# A nanobody against a bacterial asparaginase

The surface this nanobody covers, on an asparaginase from a Betaproteobacteria bacterium, is a stretch of helix with the loops and short strands beside it. The helix offers a methionine and a leucine as a small hydrophobic patch. Around them lie charged side chains and backbone groups available for hydrogen bonding.

Target sequence: MTSHEPLVFISCGGTIEKIYLPSSGTLGFDHSRVEKWLTSARLAPPWRCETLMLIDSLEMTAAHREALAARIAELPERHIIVLHGTDTMTESAQTLMLRRKADQVIVFTGAMVPAGLENSDAFFNLGLATSGVQLLSPGVYIAMSGRIFAADQAQKNHAEGMFESTKPNGSK

Starting nanobody: QVQLQESGGGLVQAGGSLRLSCAASGNSISNYIIGWYRQAPGKEREFVAGILKKFTDYADSVKGRFTISRDNAKNTVYLQMNSLKPEDTAVYYCAAFQNGSAKNYWGQGTQVTVSS

Predicted starting complex, target first:
Amino acid sequence: MTSHEPLVFISCGGTIEKIYLPSSGTLGFDHSRVEKWLTSARLAPPWRCETLMLIDSLEMTAAHREALAARIAELPERHIIVLHGTDTMTESAQTLMLRRKADQVIVFTGAMVPAGLENSDAFFNLGLATSGVQLLSPGVYIAMSGRIFAADQAQKNHAEGMFESTKPNGSK
Amino acid sequence: QVQLQESGGGLVQAGGSLRLSCAASGNSISNYIIGWYRQAPGKEREFVAGILKKFTDYADSVKGRFTISRDNAKNTVYLQMNSLKPEDTAVYYCAAFQNGSAKNYWGQGTQVTVSS
């Protein structure tokens, strides 16, 4: 008897999905490769993926975050992984904390290095998020830097290129 | 374990104001996500406003008219409703949930009726 709940991967872009574009000589987007990655990962639970947008998180507006919240509210799956750019990941995650359905487990992840590069953190983070989404209680989380954070307790340390816990109460 | 009780509903003319209160007991609400929801007759319950620490969010239909706030010393969350419209008529519920918990707590609701 299968008992595993299905997973849905929602792509919003970010460095995890960027590729080198020879025509411009820069990093950018052409299409999502998440389906190929997940097929290669040989996931036992049923899964699907959906590209909602392919955007740098610094370019995301309130309308983009609203679109993400609206789409997630429509999803039948409880176990949701969001691939997202790292710079404003916490903003989107906190929006979802207020807007998610009560039974949803939402794990945001991304990468500091594009998935196509040999030294990428992408597949490690994706694995962390995939495991976390199946084990965590309902809520919104960030799976980055070898840790899983509650969405309201994480920040990106830009100097170190890592996520870390926010300081408790009364921080200066 | 949190128990929630709404108050402050009633009948008000269009353009008027009401302030709803959600008083909590059993535990401190300082670390809970608190939301206001409403349900009009024959409709599904819909999100109105939410608060987590200092972060707030509102449904588009109430932005600029409603304000959510929290008083941790009184263990109470408020919804200030200004410029009320007949379409705001509904039963208003407060709810509490915590990131990382499967349990959700709901109040019994308070009726708000906005007459023309």

Every structure here is predicted, and every effect on binding is a model's judgment of the interface, with nothing measured. Residues are numbered sequentially along each chain, without an antibody numbering scheme. CDR1, CDR2 and CDR3 are the nanobody's variable loops. Each variant is made from, and compared with, the best design so far, called the parent.

## CDR2 and the target helix

Q: In the binder's CDR2, Asp57 rests against target Leu98 and forms a salt bridge with target Arg99. What does D57I do?

A: The variant is less likely to bind, by the model, which finds no convincing placement for it. Isoleucine could suit a neighboring leucine, but it cannot pair with an arginine's charge, so the missing salt bridge is a plausible cause.

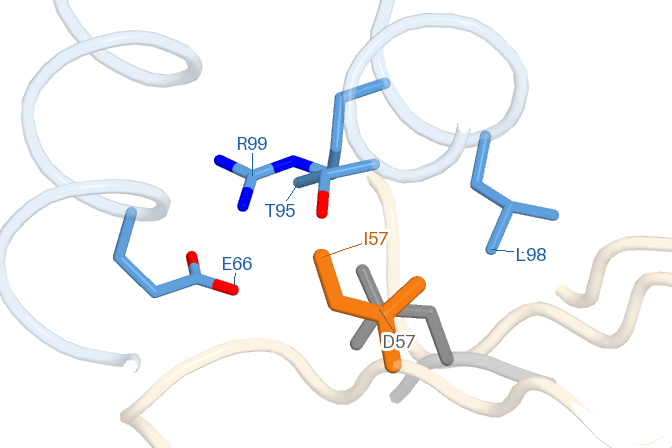
D57I is shown with target Glu66, Thr95, Leu98 and Arg99, with the old side chain in gray, the new one in orange and target residues in blue. Only one of the repeated predictions is pictured each time, with dashes for its possible hydrogen bonds; a bond that most other predictions lack is treated as absent in the text.

Q: Next door, binder Thr56 only grazes target Leu98. How does T56I compare?

A: By the model, it is about as likely to bind as the parent, which is kept. Ile56 also just brushes Leu98, probably too lightly for its more hydrophobic surface to matter.

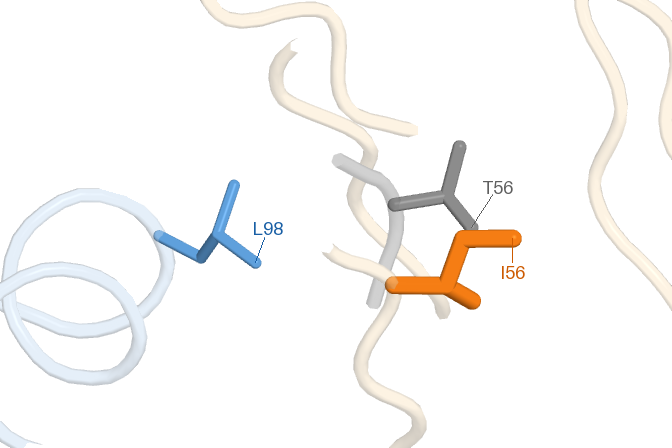
T56I is shown beside target Leu98.

Q: Binder Gly50, at the start of CDR2, makes only marginal contact with target Leu98. What follows from G50W?

A: The model rates this variant less likely to bind and cannot dock it with confidence. A position with little contact does not necessarily have spare room, and tryptophan may crowd the target helix or the binder's own side chains.

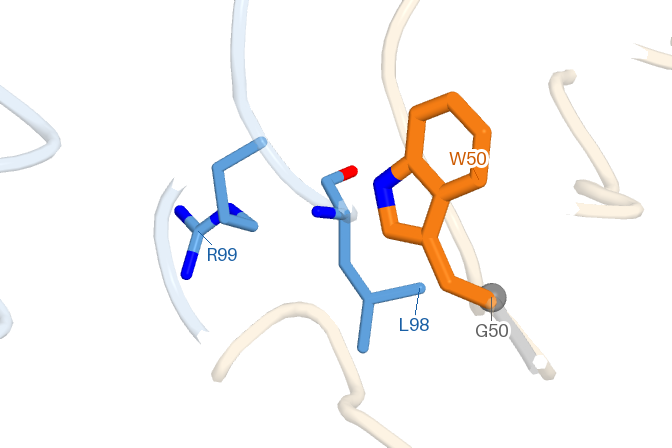
G50W is laid onto the parent's pose, with target Leu98 and Arg99.

## CDR2 and CDR3 along the flanking loops

Q: Leu52, in the binder's CDR2, lies against target Met97 and Asp152. What happens when L52R puts a positive charge there?

A: Binding becomes less likely, by the model, and no reliable arrangement of the complex emerges. Arginine might in principle pair with the aspartate, but burying its charged group beside the methionine could cost more than that pairing returns.

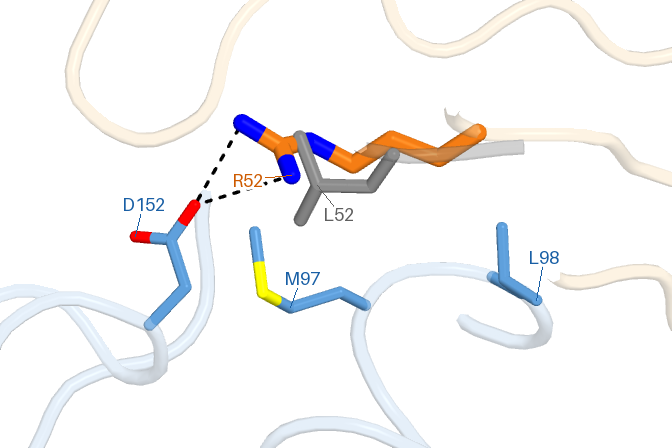
L52R is shown with target Met97, Leu98 and Asp152.

Q: In CDR3, the backbone of binder Gly100 hydrogen bonds to target Ser137 and to the backbone of target Pro138. What is the effect of G100W?

A: This variant is less likely to bind, by the model, and its position on the target is uncertain. Glycine allows close approaches and backbone angles that other residues resist, and these hydrogen bonds may depend on that freedom.

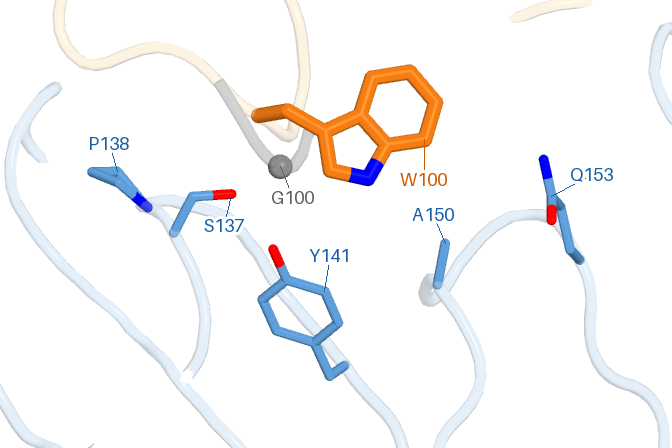
G100W is shown with target Ser137, Pro138, Tyr141, Ala150 and Gln153.

Q: Back at binder Leu52, which touches target Met97 and Asp152, what does the large ring of L52W do?

A: The predicted chance of binding is about the same, so the starting design remains the parent. Trp52 keeps both partners and adds target Leu98. Elsewhere, binder Phe47 leaves target Arg99 and binder Phe55 leaves target Gln94, while binder Asp60 is no longer near the like charge of target Glu66. The gains and losses may cancel.

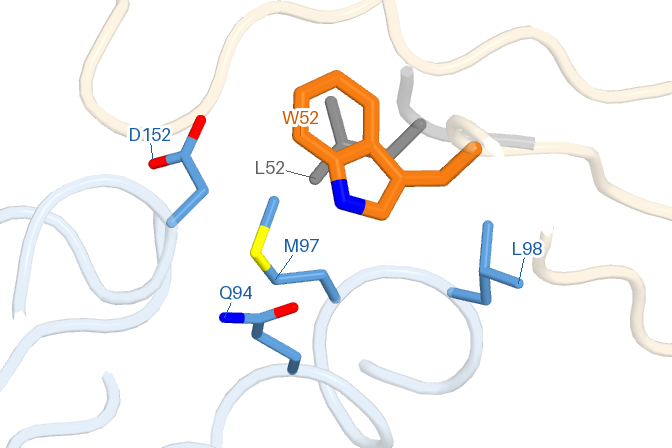
L52W is shown with target Gln94, Met97, Leu98 and Asp152.

Q: Binder Ile51, in CDR2, scarcely reaches target Leu98. What comes of I51L, which only moves a branch in the side chain?

A: The variant is more likely to bind, by the model, and becomes the parent. Leu51 itself still hardly meets the target, but binder Phe47, in the framework, now contacts target Leu98, and binder Leu52 reaches target Gln94. The benefit seems indirect, perhaps a small adjustment in how these neighbors sit against the helix.

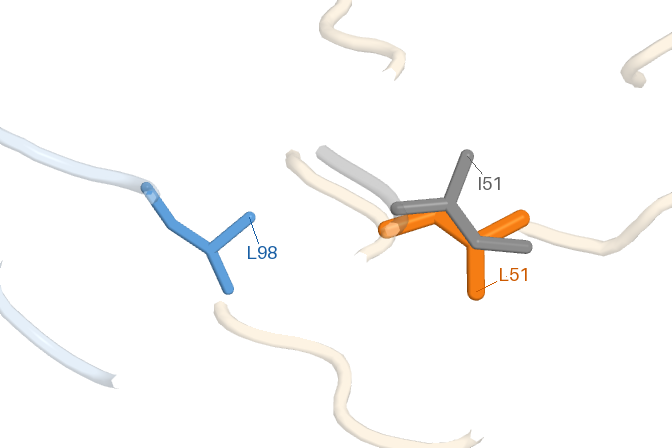
I51L is shown beside target Leu98.

Q: In this parent, binder Leu52 touches target Gln94, Met97 and Asp152. How does the shorter side chain of L52V fare?

A: The model finds it more likely to bind, and I51L+L52V is carried forward. Val52 touches target Met97, Leu98 and Asp152, while binder Lys53 now settles against Asp152 and hydrogen bonds to its backbone. Since tryptophan is tolerated at 52 in the starting design, a strict size limit is unlikely. A compact, nonpolar residue may simply let the adjacent lysine approach the target.

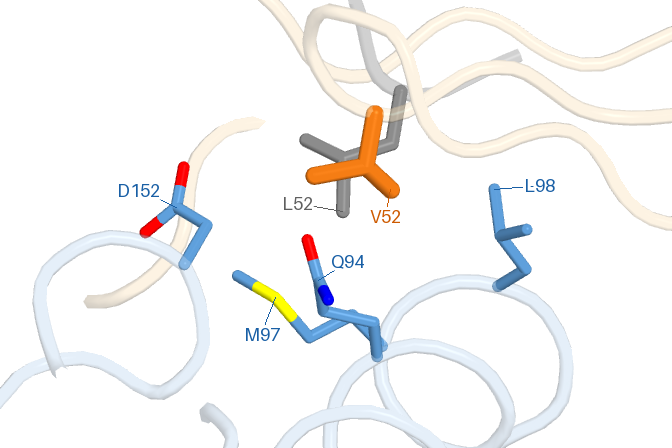
L52V is shown with target Gln94, Met97, Leu98 and Asp152.

Q: The binder's Ala102, in CDR3, sits against target Pro138. What does A102T bring?

A: It is neither clearly more nor less likely to bind, by the model, and alanine stays. Thr102 makes the same contact with the proline, and its hydroxyl gains no hydrogen bond to the target.

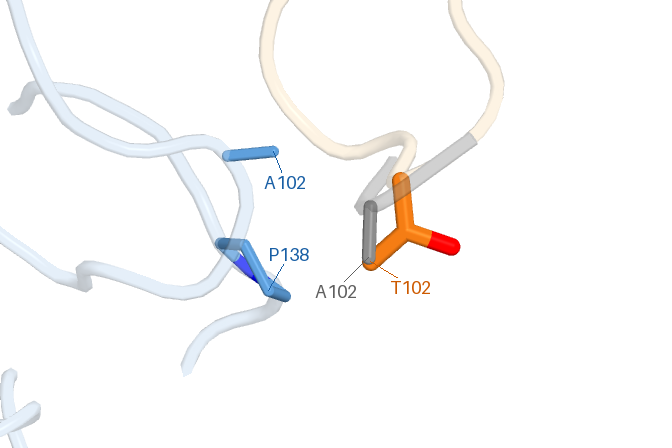
The binder's A102T is shown with the target's own Ala102 and Pro138.

## The helix face and the neighboring strand

Q: The ring of binder Phe55, in CDR2, now spans target Gln94, Thr95 and Leu98. What happens with F55L, which keeps the position hydrophobic?

A: By the model, the variant is far less likely to bind. Leu55 retains only Gln94, and binder Ala102 loses target Pro138. New contacts from binder Val52 to target Gln94 and binder Asn99 to target Val140 do not compensate. The broad ring probably covers this turn of helix in a way leucine cannot.

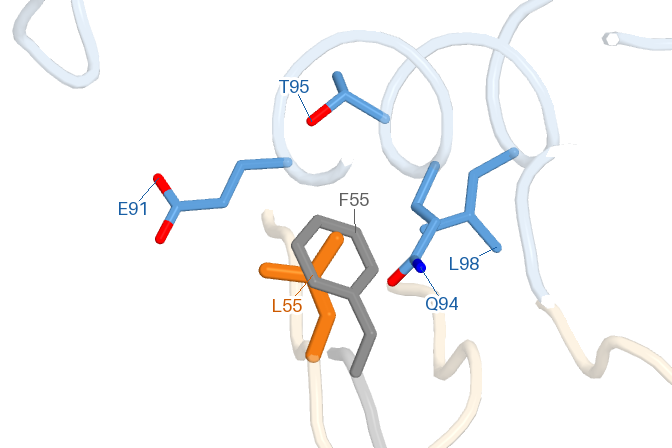
F55L is shown with target Glu91, Gln94, Thr95 and Leu98.

Q: Binder Asn99, in CDR3, nestles against target Met97 and Gly139 and hydrogen bonds to the backbone of target Val140. What does N99D, similar in shape but charged, do?

A: It leaves the design less likely to bind, by the model. Asp99 keeps those contacts and adds a salt bridge to target Arg100, but the whole binder shifts. Some contacts appear, including hydrogen bonds to target Tyr141 and Gln153. Meanwhile binder Phe47 loses target Leu98 and Arg99, and binder Tyr37 loses its hydrogen bond to the Leu98 backbone. The salt bridge seems to come at the expense of the framework's hold on the helix.

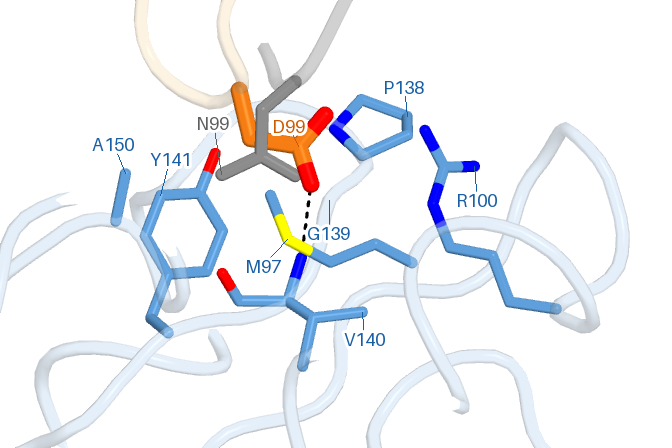
N99D is shown with target Met97, Arg100, Pro138, Gly139, Val140, Tyr141 and Ala150.

Q: Binder Gly50 still only skims target Leu98. What about G50P?

A: This variant is far less likely to bind, by the model, which offers no trustworthy pose to inspect. Proline restricts the backbone and removes an amide hydrogen, so it may distort the base of CDR2. Together with G50W, this suggests that the position needs glycine's small size or flexibility.

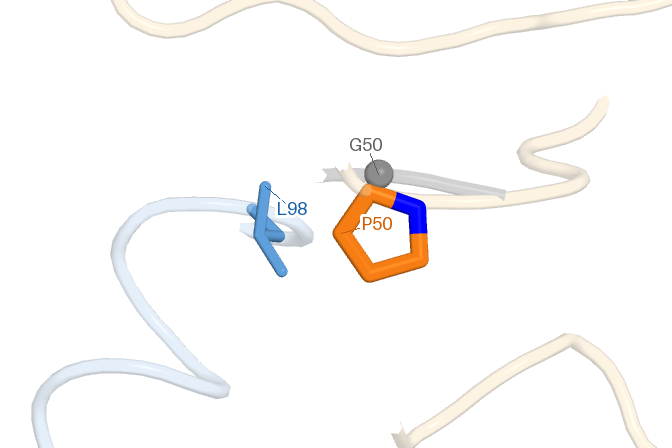
G50P is laid onto the parent's pose, with target Leu98.

Q: Binder Asn99 lies against target Met97 and Gly139 and bonds to the backbone of target Val140. How does the smaller, neutral N99S behave?

A: The model judges it far less likely to bind. Ser99 gives up all three contacts for a hydrogen bond to target Asp152. Binder Gly100 loses its backbone bond to target Pro138, and CDR2 loses packing on target Met97 and Leu98, although binder Lys63 gains a salt bridge to target Glu66. With N99D, this suggests that both asparagine's reach and its neutral amide matter.

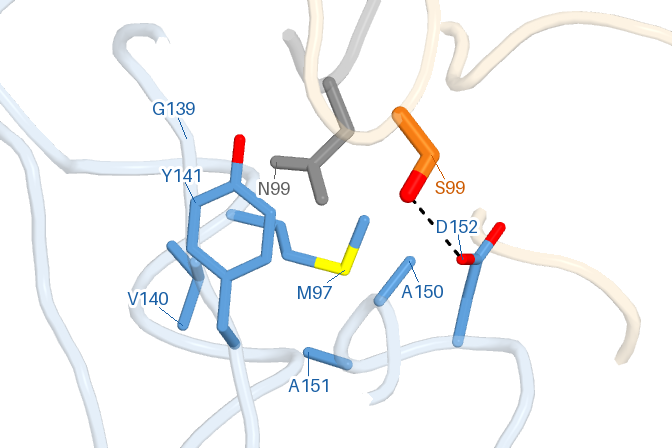
N99S is shown with target Met97, Gly139, Val140, Tyr141, Ala150, Ala151 and Asp152.

Q: Binder Phe55 covers two polar target residues, Gln94 and Thr95, as well as Leu98. What does the polar change F55N do?

A: Binding is less likely, by the model. Asn55 hydrogen bonds to Gln94 but loses the ring's packing, and binder Ser101 loses a backbone bond to target Pro138. The new hydrogen bond may explain why the drop is milder than with leucine, yet neither substitute covers the helix.

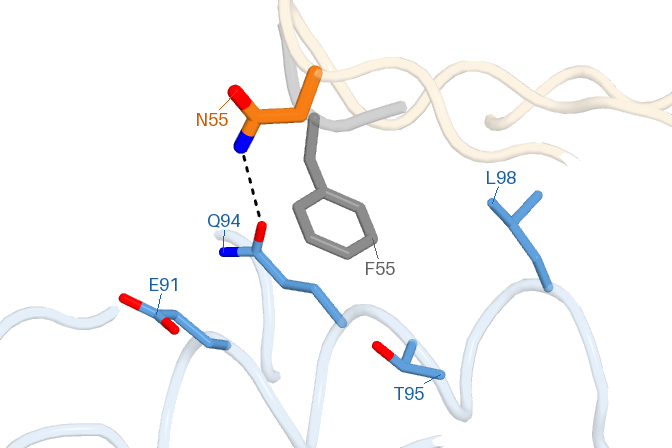
F55N is shown with target Glu91, Gln94, Thr95 and Leu98.

## The end of CDR3, and CDR1

Q: Late in CDR3, binder Asn104 has only a glancing contact with target Ala102. What does N104Y do?

A: The variant is far more likely to bind, by the model, and I51L+L52V+N104Y becomes the parent. Tyr104 lies against target Ala102 and hydrogen bonds to the backbone of target Arg100. The backbone of binder Gln98 also bonds to Arg100, and binder Lys53 gains a salt bridge to target Asp152. Binder Tyr37 loses its bond to target Leu98, while binder Asp60 is no longer close to target Glu66. Tyrosine probably spans a gap that asparagine cannot, though the gains elsewhere may contribute.

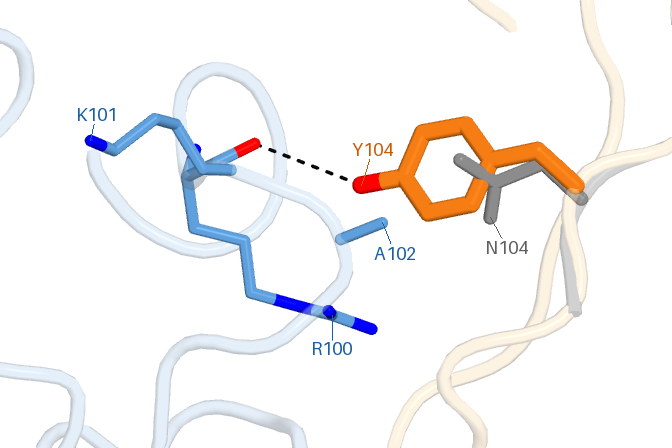
N104Y is shown with target Arg100, Lys101 and Ala102.

Q: In CDR1, binder Ile33 leans on target Met97. What is the result of I33E?

A: By the model, it is less likely to bind, and the parent stands. Glu33 still touches Met97 but brings a negative charge near target Asp152, and binder Asp60 again approaches target Glu66. These repulsions probably outweigh the contacts that binder Tyr37 and Phe97 gain with target Leu98.

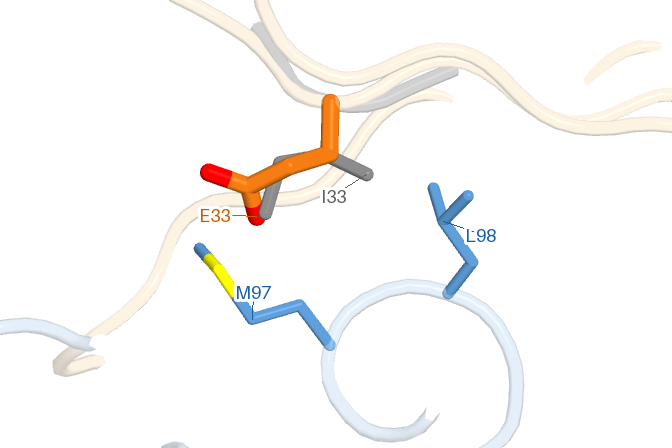
I33E is shown with target Met97 and Leu98.

## The whole interface

The best design overall is I51L+L52V+N104Y. By the model, it is far more likely to bind than the starting nanobody, and its interface is predicted with confidence.

Final nanobody: QVQLQESGGGLVQAGGSLRLSCAASGNSISNYIIGWYRQAPGKEREFVAGLVKKFTDYADSVKGRFTISRDNAKNTVYLQMNSLKPEDTAVYYCAAFQNGSAKYYWGQGTQVTVSS

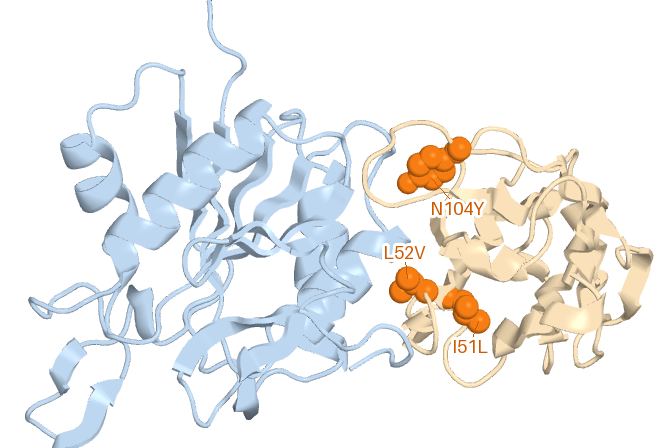
The final complex has the target in pale blue and the binder in pale orange, with the side chains of I51L+L52V+N104Y as orange spheres.

On the target helix, the predictions favor nonpolar cover for Met97 and Leu98, supplied by binder Ile33, Phe47, a compact Val52 and the aromatic ring of Phe55, with Leu51 apparently helping indirectly. At the rim they favor opposite charges, binder Asp57 with target Arg99 and binder Lys53 with target Asp152.

Along the neighboring loops and strand, they favor hydrogen bonds to the target's backbone. The binder's neutral Asn99 reaches target Val140, its Gly100 and Ser101 meet target Pro138, and its long Tyr104 reaches target Arg100. Binder positions 56 and 102 each tolerate the one change tried.

The predictions argue against bulk at binder Gly50 or Gly100, proline at 50, serine at 99, and removing the ring at 55 or the acid at 57. They also disfavor the new charges tried at binder positions 33, 52 and 99, all of which border target Met97.